# Stepwise editing of a nanobody against LolB

The target was the outer-membrane lipoprotein LolB from Bordetella petrii. The binding site lay mainly on its β-strands, where arginines were interspersed with hydrophobic and uncharged polar side chains.

Target sequence: CASVPDAPSGTAEGAFSRGGRFAITMTESSGEQQAVQGGFTWRDDGRRYQLDLTNPLGSTEARVEGRPGHATLTKADGTVLQADTPDALVEEALGSPVPVSGLRDWLRGRVADDAPAGKLQSDAQGRPLSFEQDGWQARLSRYDDQGPGLLVLQRTEPGRRIVVRLAVSQP

Starting nanobody (VHH) sequence: EVQLVESGGRLVRTGGSLRLSCAASGFTDDILFMGWFRQAPGKEREVVAAIFFDFGDTTHASFVKGRFTISRDNAKNTVYLQMNSLKPEDTAVYYCAASDDIFWGSADDYSYWGQGTQVTVSS

Folding the sequences together gives this model.
């Protein structure tokens, strides 16, 4: 049987790790609301990334592993799903879209280079504060030397509005 | 310093309506949202509703089920709770609270509190 691989751990250029809490609010046009909250850990060795999503009790609900063009999601029960992008996989696991593809750059305080970005506003140091990319309105704040400590992301879809908030508490 | 002042609590009859206000001052850029809590005698504080400043999204406790609505005016420093179809079990001290966190459902999620305003609903 295959061993569980170690989490990515790199000293390579582009290595990155952040962790914290997330909260998602989804409001339907009827006014009905759903909320999901938990913890996240992002580990990235510059080539591949790993995103762990945990419930409020700290148990892992899903692990997303990927690179551009390929992603897998492993559920707590061992079910494995694959897709070209991670966003649909996380939606299946959490019931809400989450822009995992964009988060790889946004968690570092960068706008992704592979898609158009609009309405970019930056601070005096050139760090992004707000922009639109991939259908999301993003607001980044509470920067430290590694990136934003708070990300607030909004998407309006037919029939619903989604707000995703990530609060970083670990480098 | 952050200060929150509730107003508008009073005696109303069952089925009536009431609007509470919370005037806020001294907010830092870190404050993300405000909420309303209530505390009936002998009970713990429970969240009623919350509103985030960034995109204006709101949440409401299931027990209010469309009867109460949280809102914020364009000045961004006053939050309201519109309370309709009031019942005697809504009798409580209502508190305004503010937070720099992203979780909203527990009193422990909030760092700043007002002193409360009494709402009493008579039969």
């Amino acid at each position: 049987c295959a061993s569980v691989p170690d989490a990515p751990s790199g000293t390579a250029e582009g290595a990155f790790s952040r962790g914290g809490r997330f909260a998602i609010t989804m409001t339907e046009s009827s006014g009905e609301q759903q909320a999901v909250q938990g913890g996240f850990t992002w580990r990235d060795d510059g080539r591949r990334y790993q995103l762990d999503l945990t419930n409020p009790l700290g148990s892992t609900e899903a692990r997303v592993e990927g690179r551009p063009g390929h992603a897998t999601l492993t559920k707590a029960d061992g079910t494995v799903l694959q897709a070209d992008t991670p966003d649909a996989l996380v939606e299946e696991a959490l019931g809400s879209p989450v822009p995992v593809s964009g988060l790889r750059d946004w968690l570092r305080g960068r706008v992704a280079d592979d898609a158009p970005a609009g309405k970019l506003q930056s601070d005096a140091q050139g760090r992004p504060l707000s922009f639109e990319q991939d259908g999301w309105q993003a607001r980044l704040s509470r920067y430290d030397d590694q990136g934003p400590g708070l990300l607030v992301l909004q998407r309006t879809e037919p029939g619903r509005r989604i707000v995703v908030r990530l609060a970083v508490s670990q480098p | 310093e952050v200060q929150l002042v509730e107003s508008g609590g009073r005696l109303v009859r069952t089925g009536g309506s009431l609007r509470l206000s919370c005037a806020a001052s001294g907010f830092t850029d870190d404050i993300l949202f405000m909420g309303w809590f209530r505390q009936a005698p002998g009970k713990e504080r429970e969240v009623v509703a919350a509103i985030f400043f960034d995109f204006g999204d709101t949440t409401h406790a299931s027990f209010v089920k469309g009867r109460f609505t949280i809102s914020r005016d364009n000045a961004k420093n006053t939050v309201y709770l519109q309370m309709n179809s009031l019942k005697p079990e809504d009798t409580a001290v209502y508190y305004c609270a503010a937070s720099d966190d992203i979780f909203w459902g527990s009193a422990d999620d909030y760092s700043y509190w007002g002193q409360g305003t009494q709402v009493t609903v008579s039969s």

All structures and changes in binding were predicted computationally, and none was measured experimentally. Numbering is sequential along each chain and follows no antibody scheme. Residues belong to the binder unless assigned to the target.

In the starting model, CDR2 lay against target R139, V152 and R165, CDR3 covered the surface around target R21, and CDR1 reached target R142 and L150. Each step was made on, and compared with, the best design so far, termed the reference.

## 1. F55Y and F103Y

With F55Y and F103Y, predicted target engagement was comparable to the reference. Y55 added hydrogen bonds to target R139 and the Q137 backbone, and Y103 to the backbone of target F22 and G38. Both rings retained their packing, but the added bonds brought no evident benefit, and neither edit was kept.

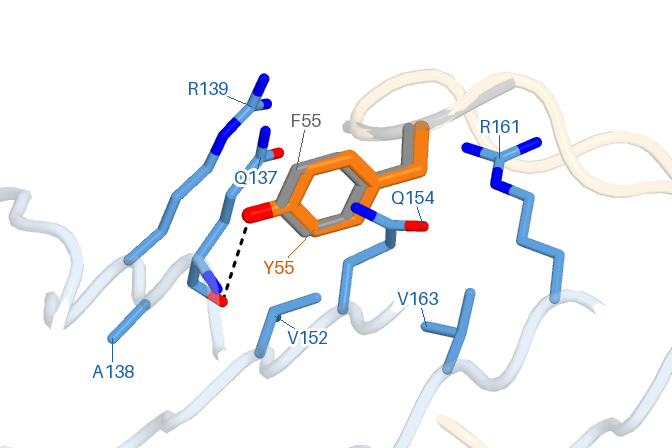
F55Y beside target Q137, R139 and V152, with the old side chain gray, the new one orange and target residues blue. In every panel, a dashed line is a polar contact in that particular model; the description keeps to bonds found in a majority of the models.

## 2. T58H, T59Y and I102W

Together, T58H, T59Y and I102W were neutral for predicted affinity. The pose shifted, with H58 resting against target Q33 and Y59 against target A35. W102 exchanged the isoleucine's contacts with target R21, F22 and A23 for target L150 and V152. Gains and losses may have balanced, and the reference stood.

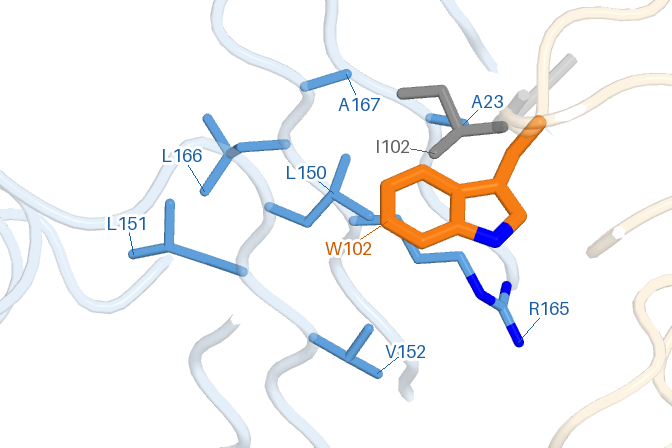
I102W with target L150, V152, R165 and A167.

## 3. F33L and S111D

Introduced into the reference, F33L and S111D boosted predicted binding, and both were carried forward. Neither position contacted the target consistently, before or after. Elsewhere, D57 gained a hydrogen bond to target T25 and F55 reached target V163. An indirect effect on loop shape was possible, but the contacts did not establish a cause.

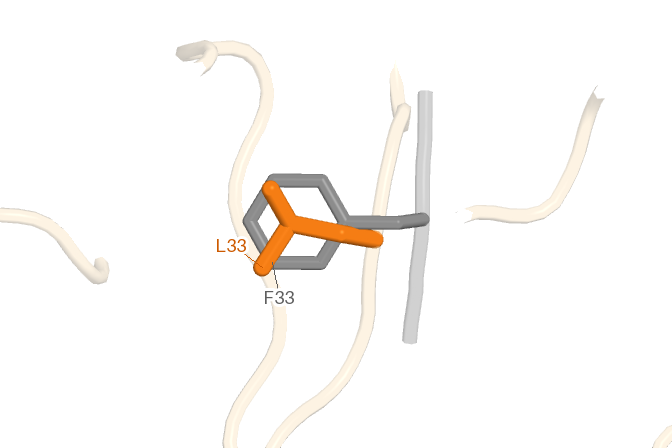
F33L, with no target residue near enough to be shown.

## 4. D57V

The D57V variant showed a large loss of predicted affinity and was discarded. In CDR2, D57 had formed a salt bridge with target R165 and a hydrogen bond with target T25. Valine could supply neither and only grazed the surface, suggesting that this spot needed a charged, hydrogen-bonding partner.

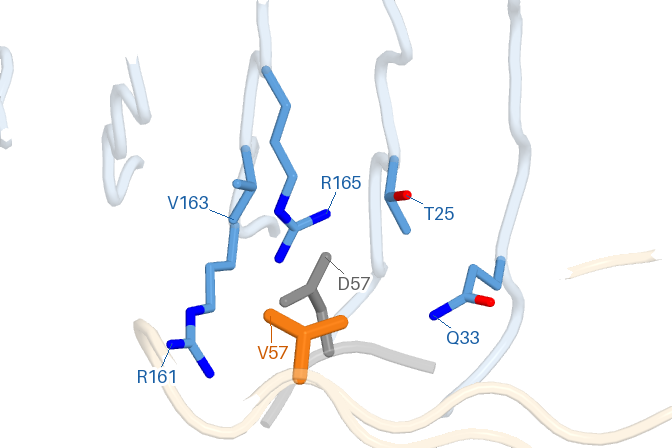
D57V with target T25, V163 and R165.

## 5. L32W, F52Y and F55D

With L32W, F52Y and F55D, predicted engagement fell far below the reference, which was retained. L32 had rested on target L150, F52 on target R165, and F55 on the patch around target V152. The variant could not be placed reliably, so its contacts were unknown and no single edit could be blamed.

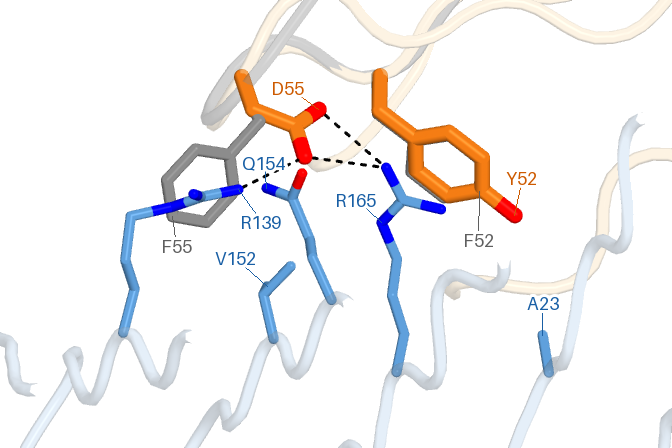
F55D and F52Y near target R139, V152 and R165, with the earlier binder superimposed on the new pose.

## 6. F103W

The F103W edit enhanced predicted affinity and entered the reference. This CDR3 tryptophan preserved packing against target R21, Q37 and G38, extended to target P56, and hydrogen-bonded to the backbone of target F22 and G38. The larger ring system probably fitted this surface more fully.

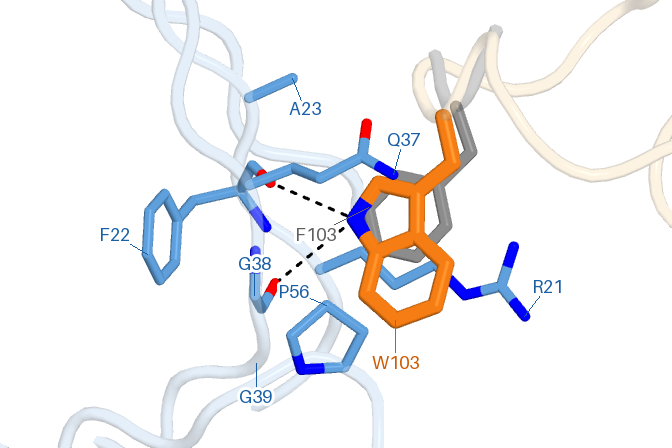
F103W with target R21, F22, Q37, G38 and P56.

## 7. F55E

Swapped into the reference, F55E left predicted binding essentially unaltered and was not kept. Glutamate gave up the ring's packing against target Q137 and V152 but formed salt bridges with target R139 and R161. Charge pairing apparently compensated for the smaller hydrophobic surface.

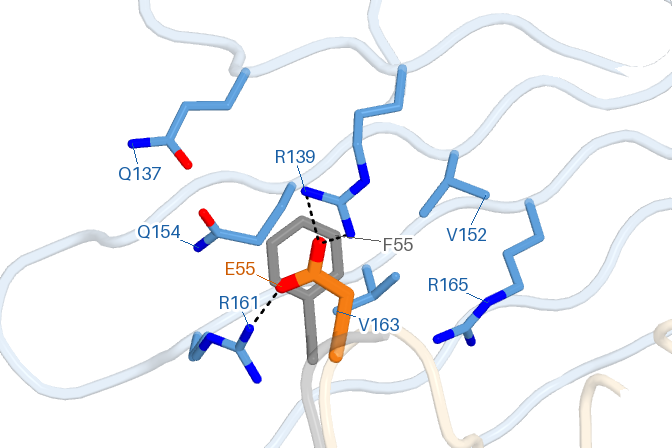
F55E with target R139, Q154, R161 and V163.

## 8. D54W and D57I

The variant carrying D54W and D57I suffered a large drop in predicted affinity and was discarded. Both aspartates had paired with target R165, and no dependable pose emerged for their hydrophobic replacements. Loss of charge complementarity was a plausible cause, consistent with step 4, although the contribution of D54W was not isolated.

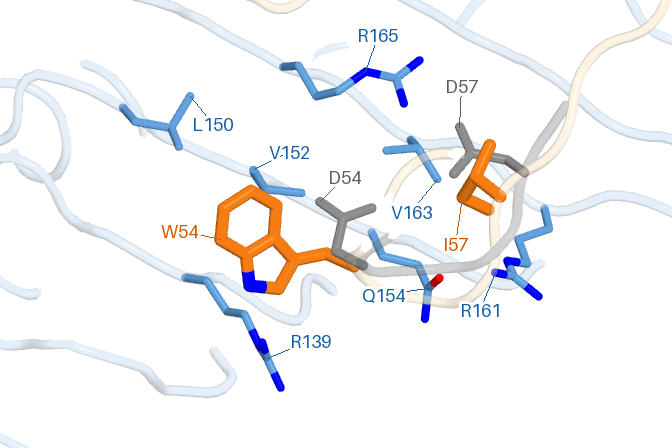
D54W and D57I with target R139, V163 and R165.

## 9. T58Q

With T58Q, modelled engagement was similar to the reference, which stood. Glutamine hydrogen-bonded to target Q33, as threonine had, and also packed against it. Either polar side chain appeared adequate for this CDR2 contact.

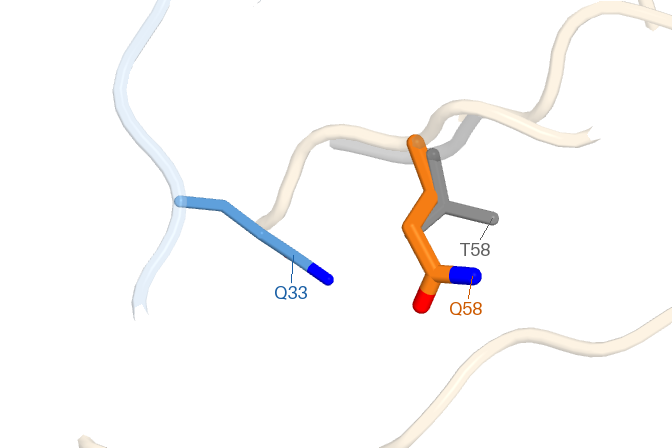
T58Q beside target Q33.

## 10. D54E

The D54E edit was neutral with respect to predicted affinity and was not adopted. The longer side chain moved its salt bridge from target R165 to target R139 and touched target V152, while its backbone bonded to target R165. The neighbouring arginines seemed able to accommodate either acid.

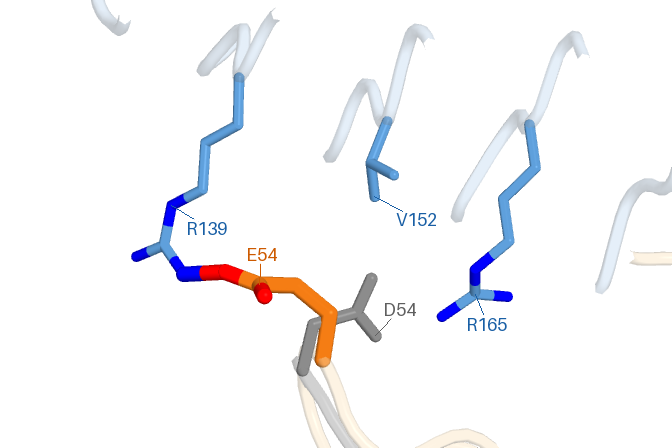
D54E with target R139, V152 and R165.

## 11. F53L, F55Y and G105D

Introduced together, F53L, F55Y and G105D improved predicted binding and defined the new reference. Y55 hydrogen-bonded to target Q137 while retaining most of the ring's packing. In CDR3, D105 hydrogen-bonded to target Q37, which glycine had only brushed. Position 53 made no persistent contact in either form. The new bonds may have helped, but individual contributions were unresolved.

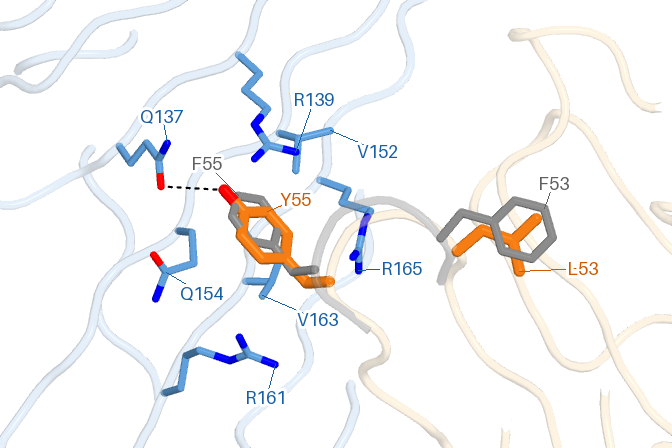
F55Y and F53L, shown with target Q137, R139, V152 and R161.

## 12. W103Y

The W103Y variant roughly kept the predicted affinity of the reference, and W103 stayed. Tyrosine lost contact with target P56 and the bond to the target F22 backbone, but still lay against target R21, Q37 and G38. That packing, with a hydrogen bond to the target G38 backbone, apparently sufficed.

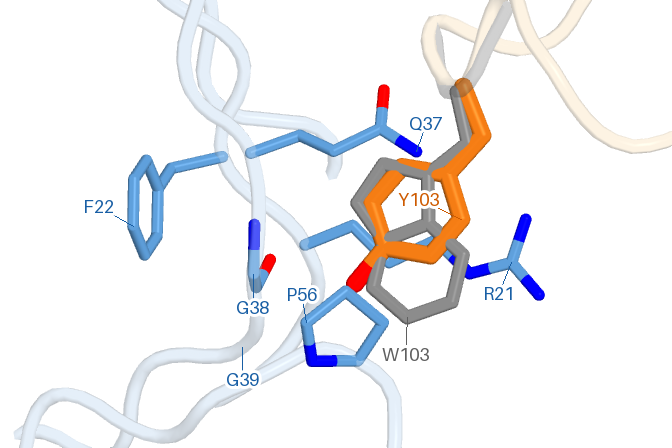
W103Y with target R21, Q37, G38 and P56.

## 13. D105Q

With D105Q, computed engagement remained comparable, and the reference was unchanged. Packing against target Q37 replaced the hydrogen bond to it, and the adjacent W104 also settled against that residue. A negative charge at position 105 therefore seemed unnecessary.

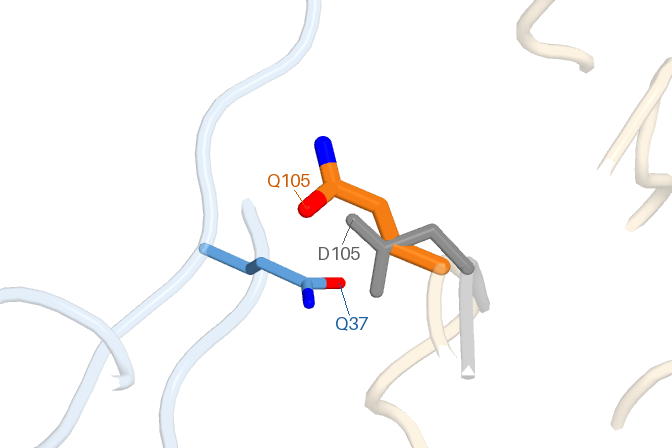
D105Q beside target Q37.

## 14. F52N, Y55W and W103Q

In combination, F52N, Y55W and W103Q slightly reduced predicted affinity and were not kept. N52 hydrogen-bonded to target R165 but lost contact with target T25, and W55 lacked the bond to target Q137. Q103 bonded to target R21 but no longer reached target P56. Reduced aromatic packing may have outweighed the new polar contacts.

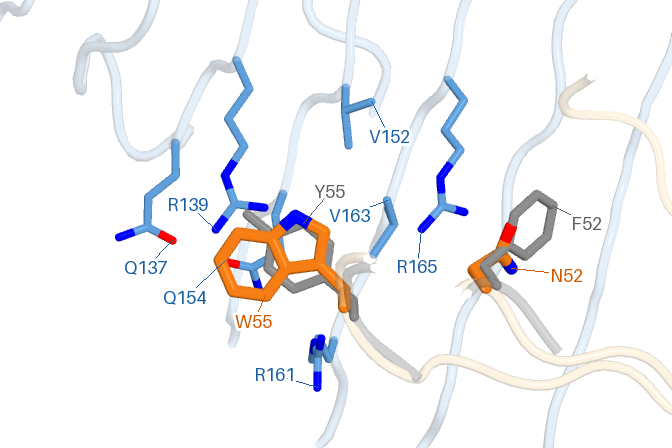
Y55W and F52N with target Q137, R139, R161 and R165.

## 15. Y55F

Placed in the reference, the reversion Y55F did not appreciably alter predicted binding, and Y55 was retained. Phenylalanine covered much the same patch without hydrogen bonds to target Q137 and R161. The hydroxyl thus appeared dispensable, making F55Y alone an unlikely explanation for step 11.

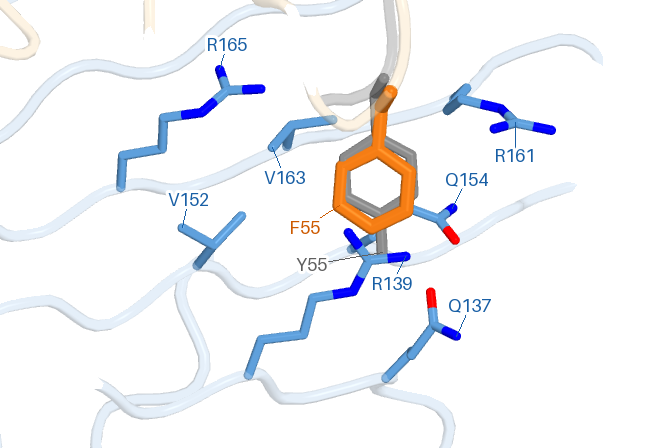
Y55F with target Q137, R139, V152 and Q154.

## 16. D30Q, Y55Q and D101Y

The variant carrying D30Q, Y55Q and D101Y lost predicted affinity and was discarded. In CDR1, Q30 kept the backbone bond to target R142 and added a side-chain bond. However, Q55 lost the ring's broad packing around target V152, and Y101 touched target R21 without the former salt bridge. Either loss could have contributed.

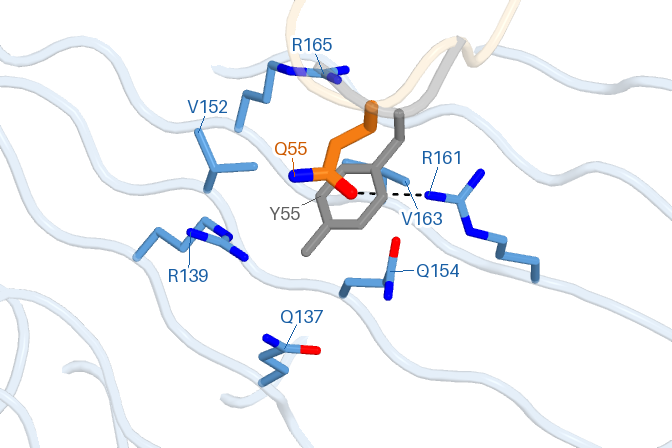
Y55Q with target R139, V152, Q154 and R161.

## 17. W103Q

With W103Q alone, predicted engagement was close to the reference, which stood. Glutamine lost packing against target G38 and P56 but hydrogen-bonded to target R21, Q37 and the F22 backbone. These bonds may also have offset the loss of the salt bridge between D101 and target R21. The slight decline in step 14 therefore probably involved its other edits.

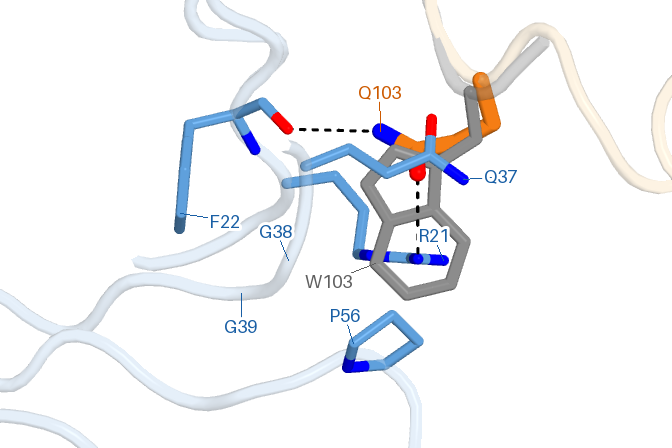
W103Q with target R21, F22, Q37 and P56.

## 18. F52Y and Y55F

The paired edits F52Y and Y55F were neutral for computed affinity and were not adopted. Y52 lay against target T25 and R165 as phenylalanine had, and F55 preserved the ring contacts around target V152. Tolerance of F52Y here pointed towards L32W or F55D in step 5, although the reference had since changed.

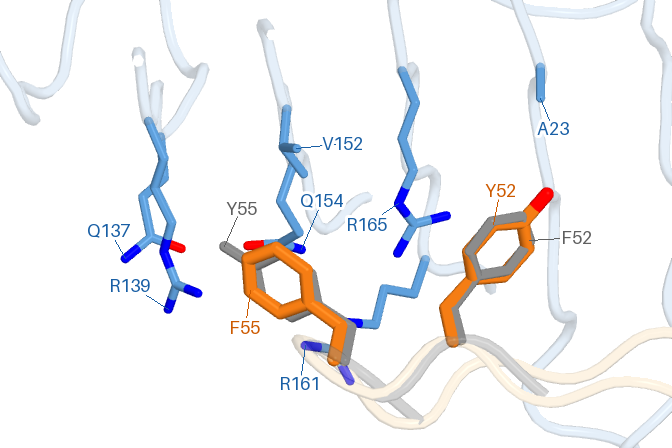
Y55F and F52Y with target R139, V152 and R165.

## 19. D101W

Swapped into the reference, D101W severely impaired predicted binding and was rejected. Tryptophan packed against target R21, A167 and S169 but could not form the salt bridge to target R21, and W103 lost its bond to the target G38 backbone. Because that bridge had vanished without penalty in step 17, added bulk or removal of the charge itself probably also mattered.

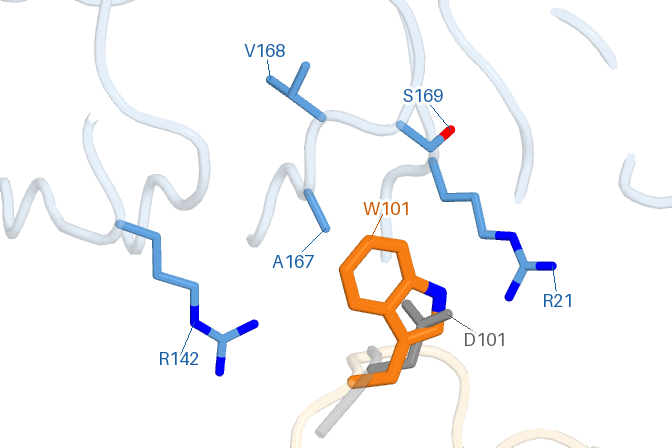
D101W with target R21, A167 and S169.

## Final design and preferences of the site

The best design was the reference established in step 11, carrying F33L, F53L, F55Y, F103W, G105D and S111D. Its predicted binding was far better than that of the starting nanobody, and its interface was modelled with confidence.

Final sequence: EVQLVESGGRLVRTGGSLRLSCAASGFTDDILLMGWFRQAPGKEREVVAAIFLDYGDTTHASFVKGRFTISRDNAKNTVYLQMNSLKPEDTAVYYCAASDDIWWDSADDYDYWGQGTQVTVSS

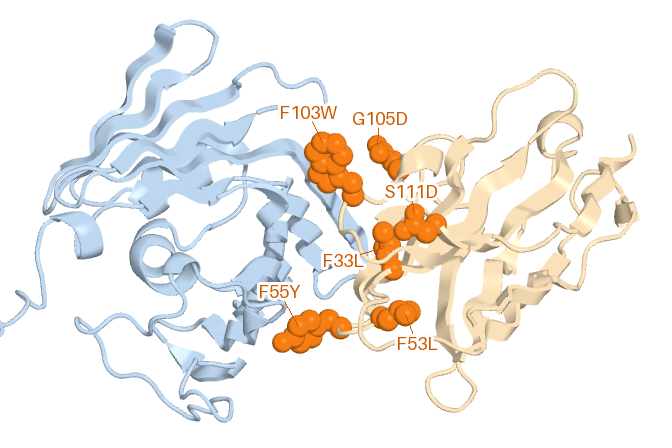
The final complex, with the target pale blue, the binder pale orange and side chains differing from the start as orange spheres.

The predictions favored acidic side chains facing the target's arginines: D57 and an acid at position 54 near target R165 and R139, and D101 near target R21. Hydrophobic packing accompanied these pairs, with F52 against target T25 and R165, and I102 spanning the strands bearing target R21 and R165. Position 55 accepted phenylalanine or tyrosine over target V152, or a glutamate reaching the nearby arginines.

At position 103, tryptophan was favored over phenylalanine, and tyrosine and glutamine later matched it, suggesting a preference for side chains that both pack and hydrogen-bond to the target backbone. Positions 58 and 105 tolerated glutamine, while the gains involving positions 33, 53, 55, 105 and 111 were seen only in combinations. Above all, the predictions favored avoiding hydrophobic replacements for D57 and D101, even where these offered more packing.